# Nanobody substitutions at the C-terminal surface of an AcrR family regulator

A glutamine just short of the C terminus marked one edge of the site on the target, an AcrR family transcriptional regulator from Rhizomicrobium. Binding was never measured, and every structure and outcome described here came from computational prediction.

Target sequence: MPRTLSQEDIAEFREQACAAASRLFAERGTDGVTMRALAEVMGISPMKPYHYFRDKEEILATSVMRAFNRFVSAVEEAEKEPGSALERAYAKRRAYVAFALAEPDSYRIMFEMPYPDLNKYPELAEAVERCRWTMRRSMDALIAEGLVEGNPSTLGYVFWCSLHGPVSLYLAGKLDSEAQLETLLDLGIKGLLAGLAPAQA

Starting nanobody (117 residues, numbered sequentially rather than by an antibody scheme): QVQLVESGGGLVQAGGSLRLSCAASGITVSSYAMAWYRQDPGKQRALVARINTSDSTIYDDSVKGRFTISRDNAKNTVHLQMNSLKPEDTAVYYCNALDLAEAKEYWGQGTQVTVSS

Structure prediction before any mutation:
Amino acid sequence: MPRTLSQEDIAEFREQACAAASRLFAERGTDGVTMRALAEVMGISPMKPYHYFRDKEEILATSVMRAFNRFVSAVEEAEKEPGSALERAYAKRRAYVAFALAEPDSYRIMFEMPYPDLNKYPELAEAVERCRWTMRRSMDALIAEGLVEGNPSTLGYVFWCSLHGPVSLYLAGKLDSEAQLETLLDLGIKGLLAGLAPAQA
Amino acid sequence: QVQLVESGGGLVQAGGSLRLSCAASGITVSSYAMAWYRQDPGKQRALVARINTSDSTIYDDSVKGRFTISRDNAKNTVHLQMNSLKPEDTAVYYCNALDLAEAKEYWGQGTQVTVSS
Repeated sequence: MPRTLSQEDIAEFREQACAAASRLFAERGTDGVTMRALAEVMGISPMKPYHYFRDKEEILATSVMRAFNRFVSAVEEAEKEPGSALERAYAKRRAYVAFALAEPDSYRIMFEMPYPDLNKYPELAEAVERCRWTMRRSMDALIAEGLVEGNPSTLGYVFWCSLHGPVSLYLAGKLDSEAQLETLLDLGIKGLLAGLAPAQA
Repeated sequence: QVQLVESGGGLVQAGGSLRLSCAASGITVSSYAMAWYRQDPGKQRALVARINTSDSTIYDDSVKGRFTISRDNAKNTVHLQMNSLKPEDTAVYYCNALDLAEAKEYWGQGTQVTVSS
């Protein structure tokens, strides 16, 4: 006799589906993914994903939300570094790069693709907001220690660009080595600290 | 090898004064942004005062008007004059040198300041 699906069975399937979907979305873009294609790569019936998700938009929103939660947890753990704001910034950069290299498909769906409407997916909206706050805390700490001056939101995007540019180029195969990636990241932060330092009195 | 050695910490009554010194070797204090940080148990290091290569200074709001950072180029030392000390000034104080061009910091071993009420 068929058994009733447990909460554990539902959670396990949703996890496996999000992992497969992240790869497909990263490879094909949103328009290139169907529920049938997902079922095919998972080796299941075409109708099985509909028992767990309404449509592919819900799968994308769930996959992006889960990726953000893993990313933010890694960054928040790195933020526990007991040193200065600069030492914490380096710890967070290491966590950022480690995530991108370990989960390149997750990185792409988080930062290189448009999200579903956040008003429809409050858990995704929360994950994105939690990520935004990690960036804001870093900038506030650097400003408080007199290392940079400027609008914290704008500074956050400037520093994120200095990470995203080299990392995205590396993942696209445009850099010669991981050593070159590290060089670009190091020169980027040196240039930003020099150029954004508080004005002399 | 860069080395920073703090001295001048100790026990003092509230309202008293201490002068912290940081002797540097392997760098010239006039060529670096020099700073004092503090650390409370279980907390992250927090800036107390910085003196830039231009001699401009930055102070944490809680110490403005009470603490003065200065540089003695002849002795290759940096000082923190701590006046009107309060019990909440109790912490380990660290000397810090910032190489802005390399985005790299150097730290001393720290000196304990204890302010009794």

In the starting model, that glutamine, Q200, formed hydrogen bonds with binder S54 and S56 in CDR2. The binder's framework lay against target E145 and the stretch from E79 to R88, while CDR3 reached target Y90, K190 and L193. At each step, a script made substitutions in the parent sequence, meaning the best design so far.

## The CDR3 edge and the CDR2 loop

In step 1, the predicted effect of E105->N on binding, judged against the parent sequence, was a reduction. The glutamate had hydrogen-bonded to target S84 and rested on L86, close to the like charge of E87. Asparagine removed that charge and kept the hydrogen bond, but lay against E87 instead of L86. Binder Q44 and R45 also lost contacts with target E81 and P82, so the shorter side chain may have unsettled the framework's fit. E105 was retained.

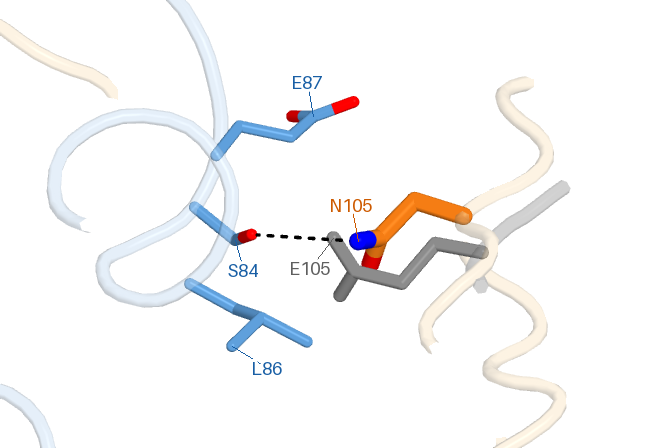
E105->N beside target S84, L86 and E87, with the old side chain in gray, the new one in orange and target residues in blue. Dashes in these pictures mark polar contacts in a single prediction; some don't hold up in repeat predictions, and the text doesn't count them.

The modelled effect of N52->H in step 2 was positive. Asparagine had only grazed target Q200, whereas histidine lay against P198. Flat rings often sit well on proline, which may explain the gain. H52 entered the parent sequence.

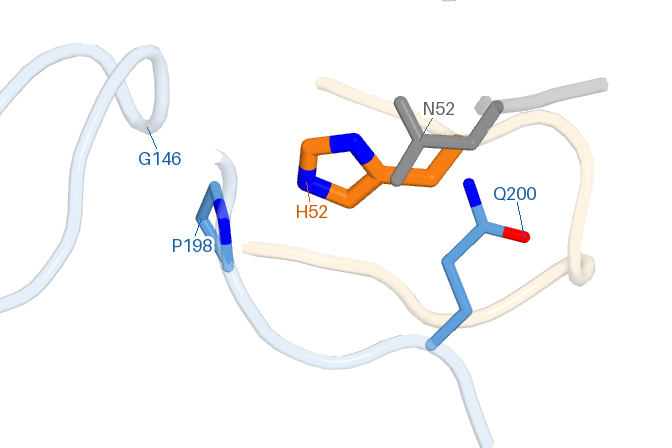
N52->H with target G146, P198 and Q200.

Modelling H52->Y together with T53->P in step 3 suggested much better binding. Tyrosine gave up the contact with target P198, but hydrogen-bonded to the backbone of G146 and lay along Q200 and A201, linking a target loop to the tail. Position 53 made no lasting contact as either residue, although proline may have stiffened CDR2. Nearby, binder S54 gained a hydrogen bond to the target Q200 backbone. The gain could not be divided between the substitutions, and both were carried forward.

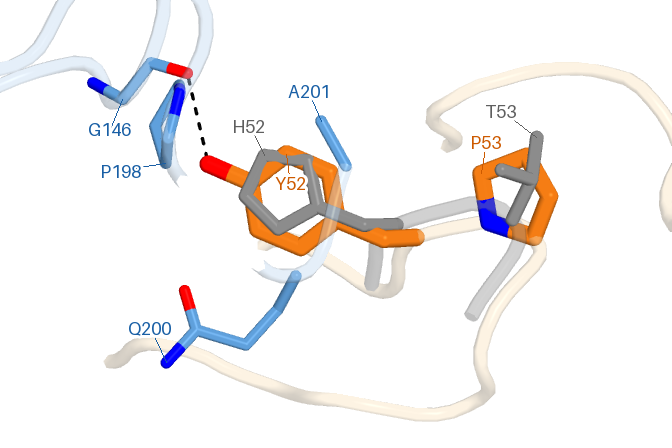
H52->Y and T53->P with target G146, P198, Q200 and A201.

Relative to the parent sequence, S54->F in step 4 weakened the predicted association. Serine's hydrogen bond to the target Q200 backbone disappeared, phenylalanine found no stable partner, and binder S56 no longer rested on Q200. A rigid, nonpolar ring appeared ill suited to this spot beside the tail, and serine stayed.

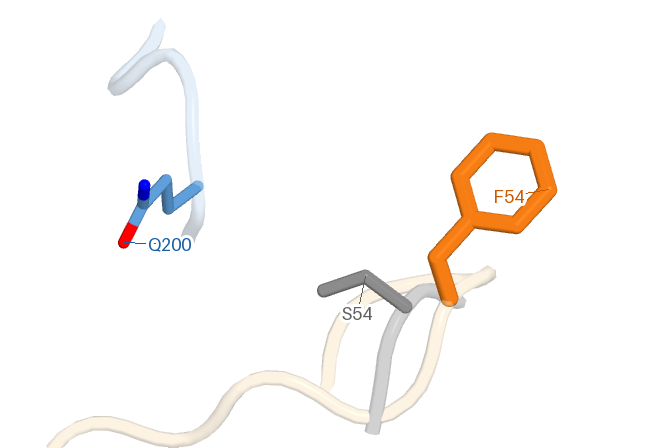
S54->F beside target Q200.

## The surface between target L147 and the tail

Step 5 introduced A33->Y in CDR1, and the computed outcome was an improvement. Alanine had made no persistent contact, while tyrosine reached target L147 and A201, probably covering nonpolar surface that a methyl group could not. Binder S56 also gained a hydrogen bond to the target Q200 backbone, and L100 replaced A103 against target L193. Y33 joined the parent sequence.

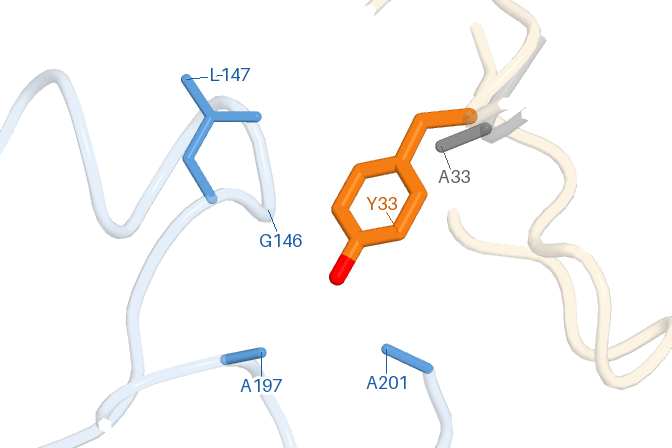
A33->Y with target G146, L147, A197 and A201.

In step 6, the predicted effect of S54->T with L100->H, judged against the parent sequence, was neutral. Threonine preserved the hydrogen bond to the target Q200 backbone and added contact with A201. Histidine only brushed target K190 and L193, whereas leucine had sat against L193 and A194, and binder Y33 lost touch with target L147. A gain and a loss may have cancelled, or both may have been minor. Neither substitution was kept.

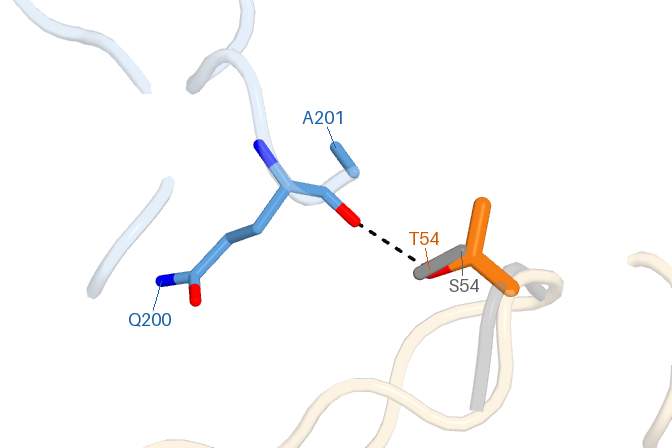
S54->T with target Q200 and A201.

The computed effect of Y33->W in step 7 was also neutral. Tryptophan retained tyrosine's contacts with target L147 and A201 and extended to A197 and P198. Either aromatic ring seemed sufficient here, though the contacts did not explain why wider coverage brought no benefit. Y33 remained.

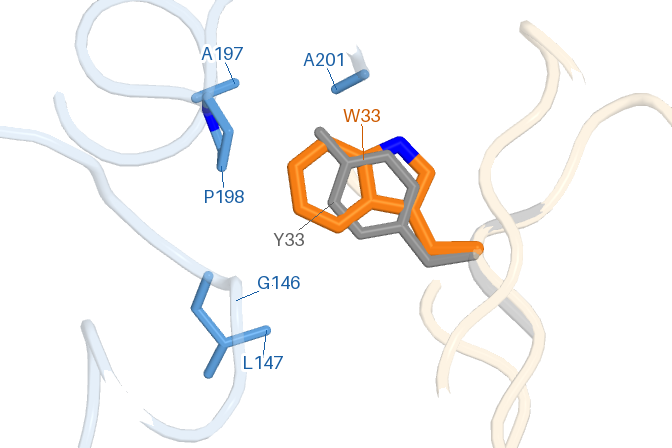
Y33->W with target G146, L147, A197, P198 and A201.

## The target backbone at E145, G146 and Q200

Modelling R50->H with L98->N in step 8 suggested far poorer binding, and the variant could not be placed reliably on the target. Arginine had hydrogen-bonded to the backbone of target E145, a reach that histidine might not match. Leucine had lightly touched target L86 and L147, a nonpolar setting less suited to asparagine. Either substitution or both could have been responsible, and both were discarded.

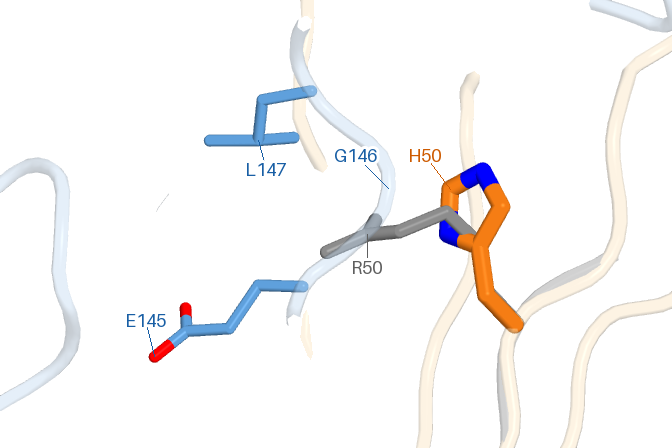
R50->H near target E145, G146 and L147, with the variant superimposed on the earlier design's pose.

Relative to the parent sequence, S56->Y in step 9 did not appreciably alter the predicted association. Tyrosine still lay against target Q200 but lacked serine's hydrogen bond to its backbone. Binder Y52 also lost contact with target Q200, as did binder A103 with target K190. These interactions were apparently dispensable or offset by the larger ring. S56 was left in place.

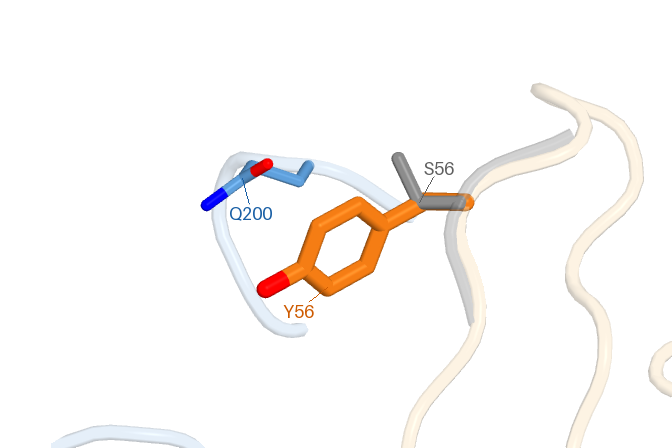
S56->Y beside target Q200.

Step 10 introduced Y52->K, and the computed outcome was a decline. Lysine merely skimmed target P198 and A199, replacing neither the hydrogen bond to G146 nor the contacts with Q200 and A201. Binder Y33 also came away from target L147 and A201, suggesting that the ring at position 52 helped to seat its neighbor. Tyrosine was retained.

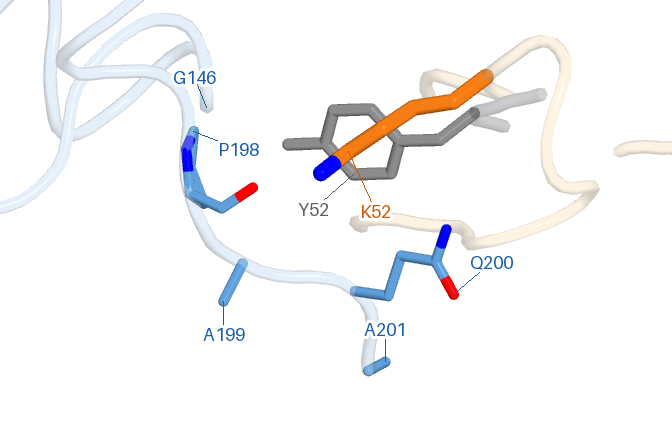
Y52->K with target G146, P198, A199, Q200 and A201.

## CDR3 and CDR2 across the site

In step 11, the predicted effect of E105->K, judged against the parent sequence, was a large reduction, with no dependable binding pose. A positive charge might have seemed a natural partner for target E87. Unlike glutamate and asparagine, however, lysine cannot accept a hydrogen bond, which may have mattered at target S84. Without a pose this remained conjecture, and E105 stayed.

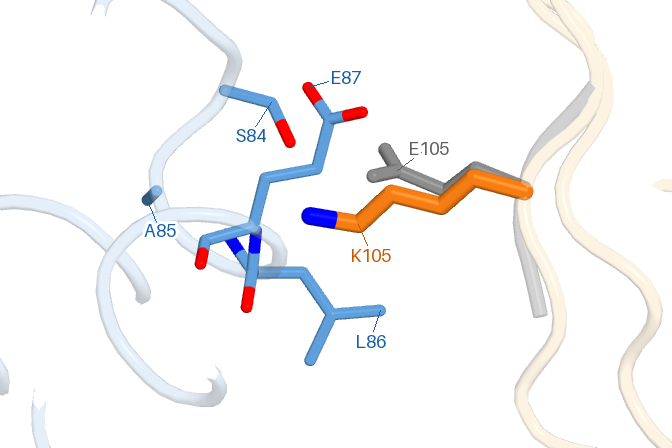
E105->K near target S84, A85, L86 and E87, with the variant superimposed on the earlier design's pose.

The modelled effect of S54->R in step 12 was neutral. Arginine lost the hydrogen bond to the target Q200 backbone but rested against A201. That bond was therefore apparently replaceable, and phenylalanine may have fared worse because it supplied no contact in exchange. The parent sequence was unchanged.

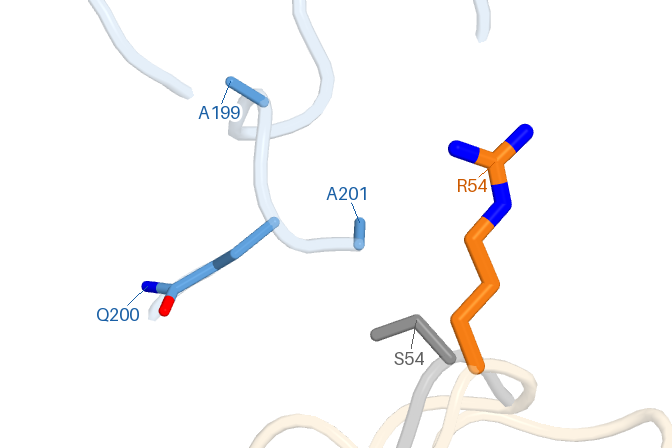
S54->R with target A199, Q200 and A201.

Modelling L100->K with E105->Q in step 13 suggested essentially unchanged binding. Lysine made only glancing contact with target L193 and A194, and binder Y33 lost its contact with target L147. Glutamine kept both the hydrogen bond to target S84 and the contact with L86. This was consistent with position 105 needing glutamate's length and an acceptor oxygen more than its charge, although the paired substitution left that uncertain. Neither was adopted.

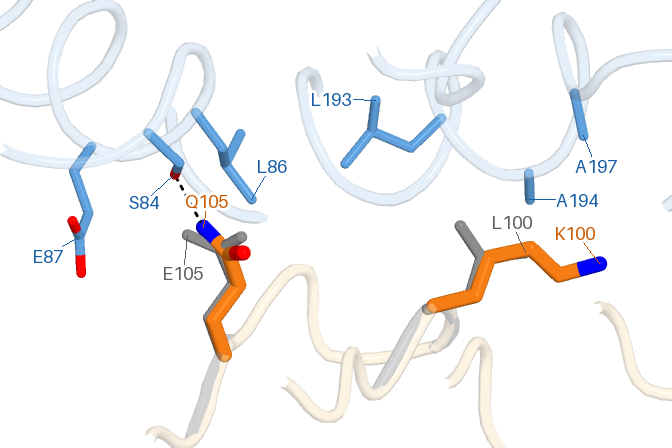
E105->Q and L100->K with target S84, L86, E87, L193, A194 and A197.

Relative to the parent sequence, Y52->E in step 14 greatly weakened the predicted association. Glutamate held no consistent contact, and the binder shifted on the target. Binder Y33 lost target L147 and A201, and binder Q44 lost its hydrogen bond to the target E81 backbone. A carboxylate offers neither a ring nor a donor for the G146 carbonyl, which plausibly explained the loss. Y52 was kept.

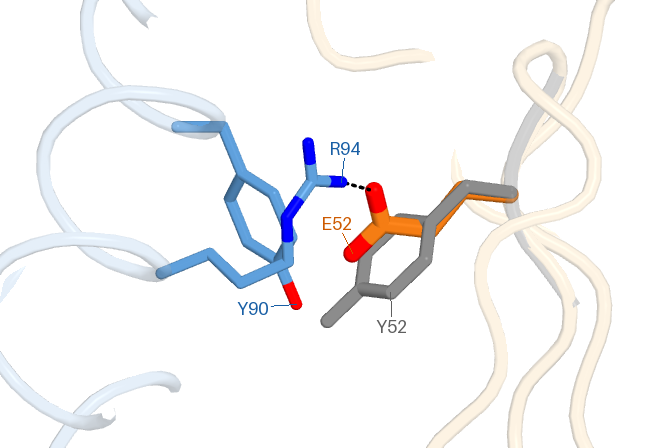
Y52->E with target Y90 and R94, showing the old binder superimposed on the new pose.

Step 15 introduced L98->F, and the computed outcome was no appreciable change. Leucine had only brushed target L86 and L147, whereas phenylalanine sat against both and reached L193. The contacts did not reveal why fuller coverage of this hydrophobic patch gave no advantage. L98 remained.

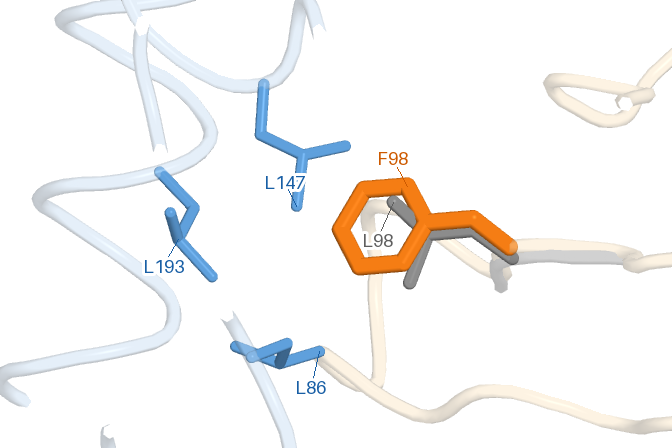
L98->F with target L86, L147 and L193.

## The whole interface

The best design was the parent sequence established in step 5, carrying A33->Y, N52->Y and T53->P. Its interface was modelled with confidence, and its predicted binding was far better than that of the starting nanobody.

Final sequence: QVQLVESGGGLVQAGGSLRLSCAASGITVSSYYMAWYRQDPGKQRALVARIYPSDSTIYDDSVKGRFTISRDNAKNTVHLQMNSLKPEDTAVYYCNALDLAEAKEYWGQGTQVTVSS

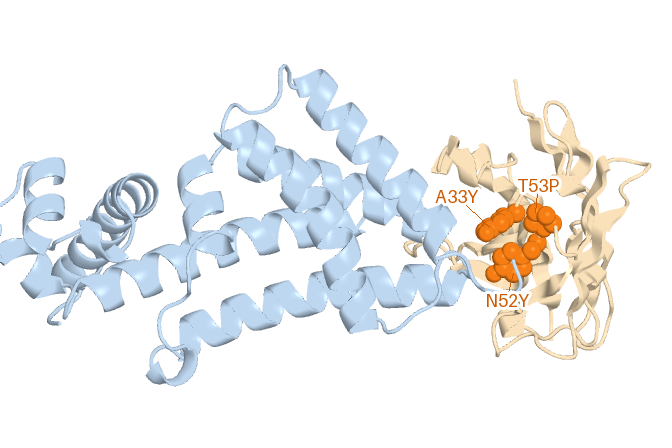
The final complex, with the target in pale blue, the binder in pale orange and side chains that differ from the start as orange spheres.

The predictions favored aromatic side chains between the target's G146–L147 loop and its tail: tyrosine at binder position 52, tested alongside P53, and tyrosine or tryptophan at 33. At 105 they favored glutamate, or possibly glutamine, able to hydrogen-bond to target S84 while reaching L86. Positions 54, 56 and 100 were more tolerant, and enlarging L98 added nothing.

The rest of the modelled interface relied on binder residues that were never varied. Y37 and L47 met target E145, Q44 and R45 held the region around target P82, and W107 lay on target S84 and E87. Binder E102 formed a salt bridge with target K190, and the binder A103 backbone hydrogen-bonded to target Y90.

The predictions argued against lysine or glutamate at binder position 52, phenylalanine at 54, asparagine or lysine at 105, and the combination of R50->H with L98->N.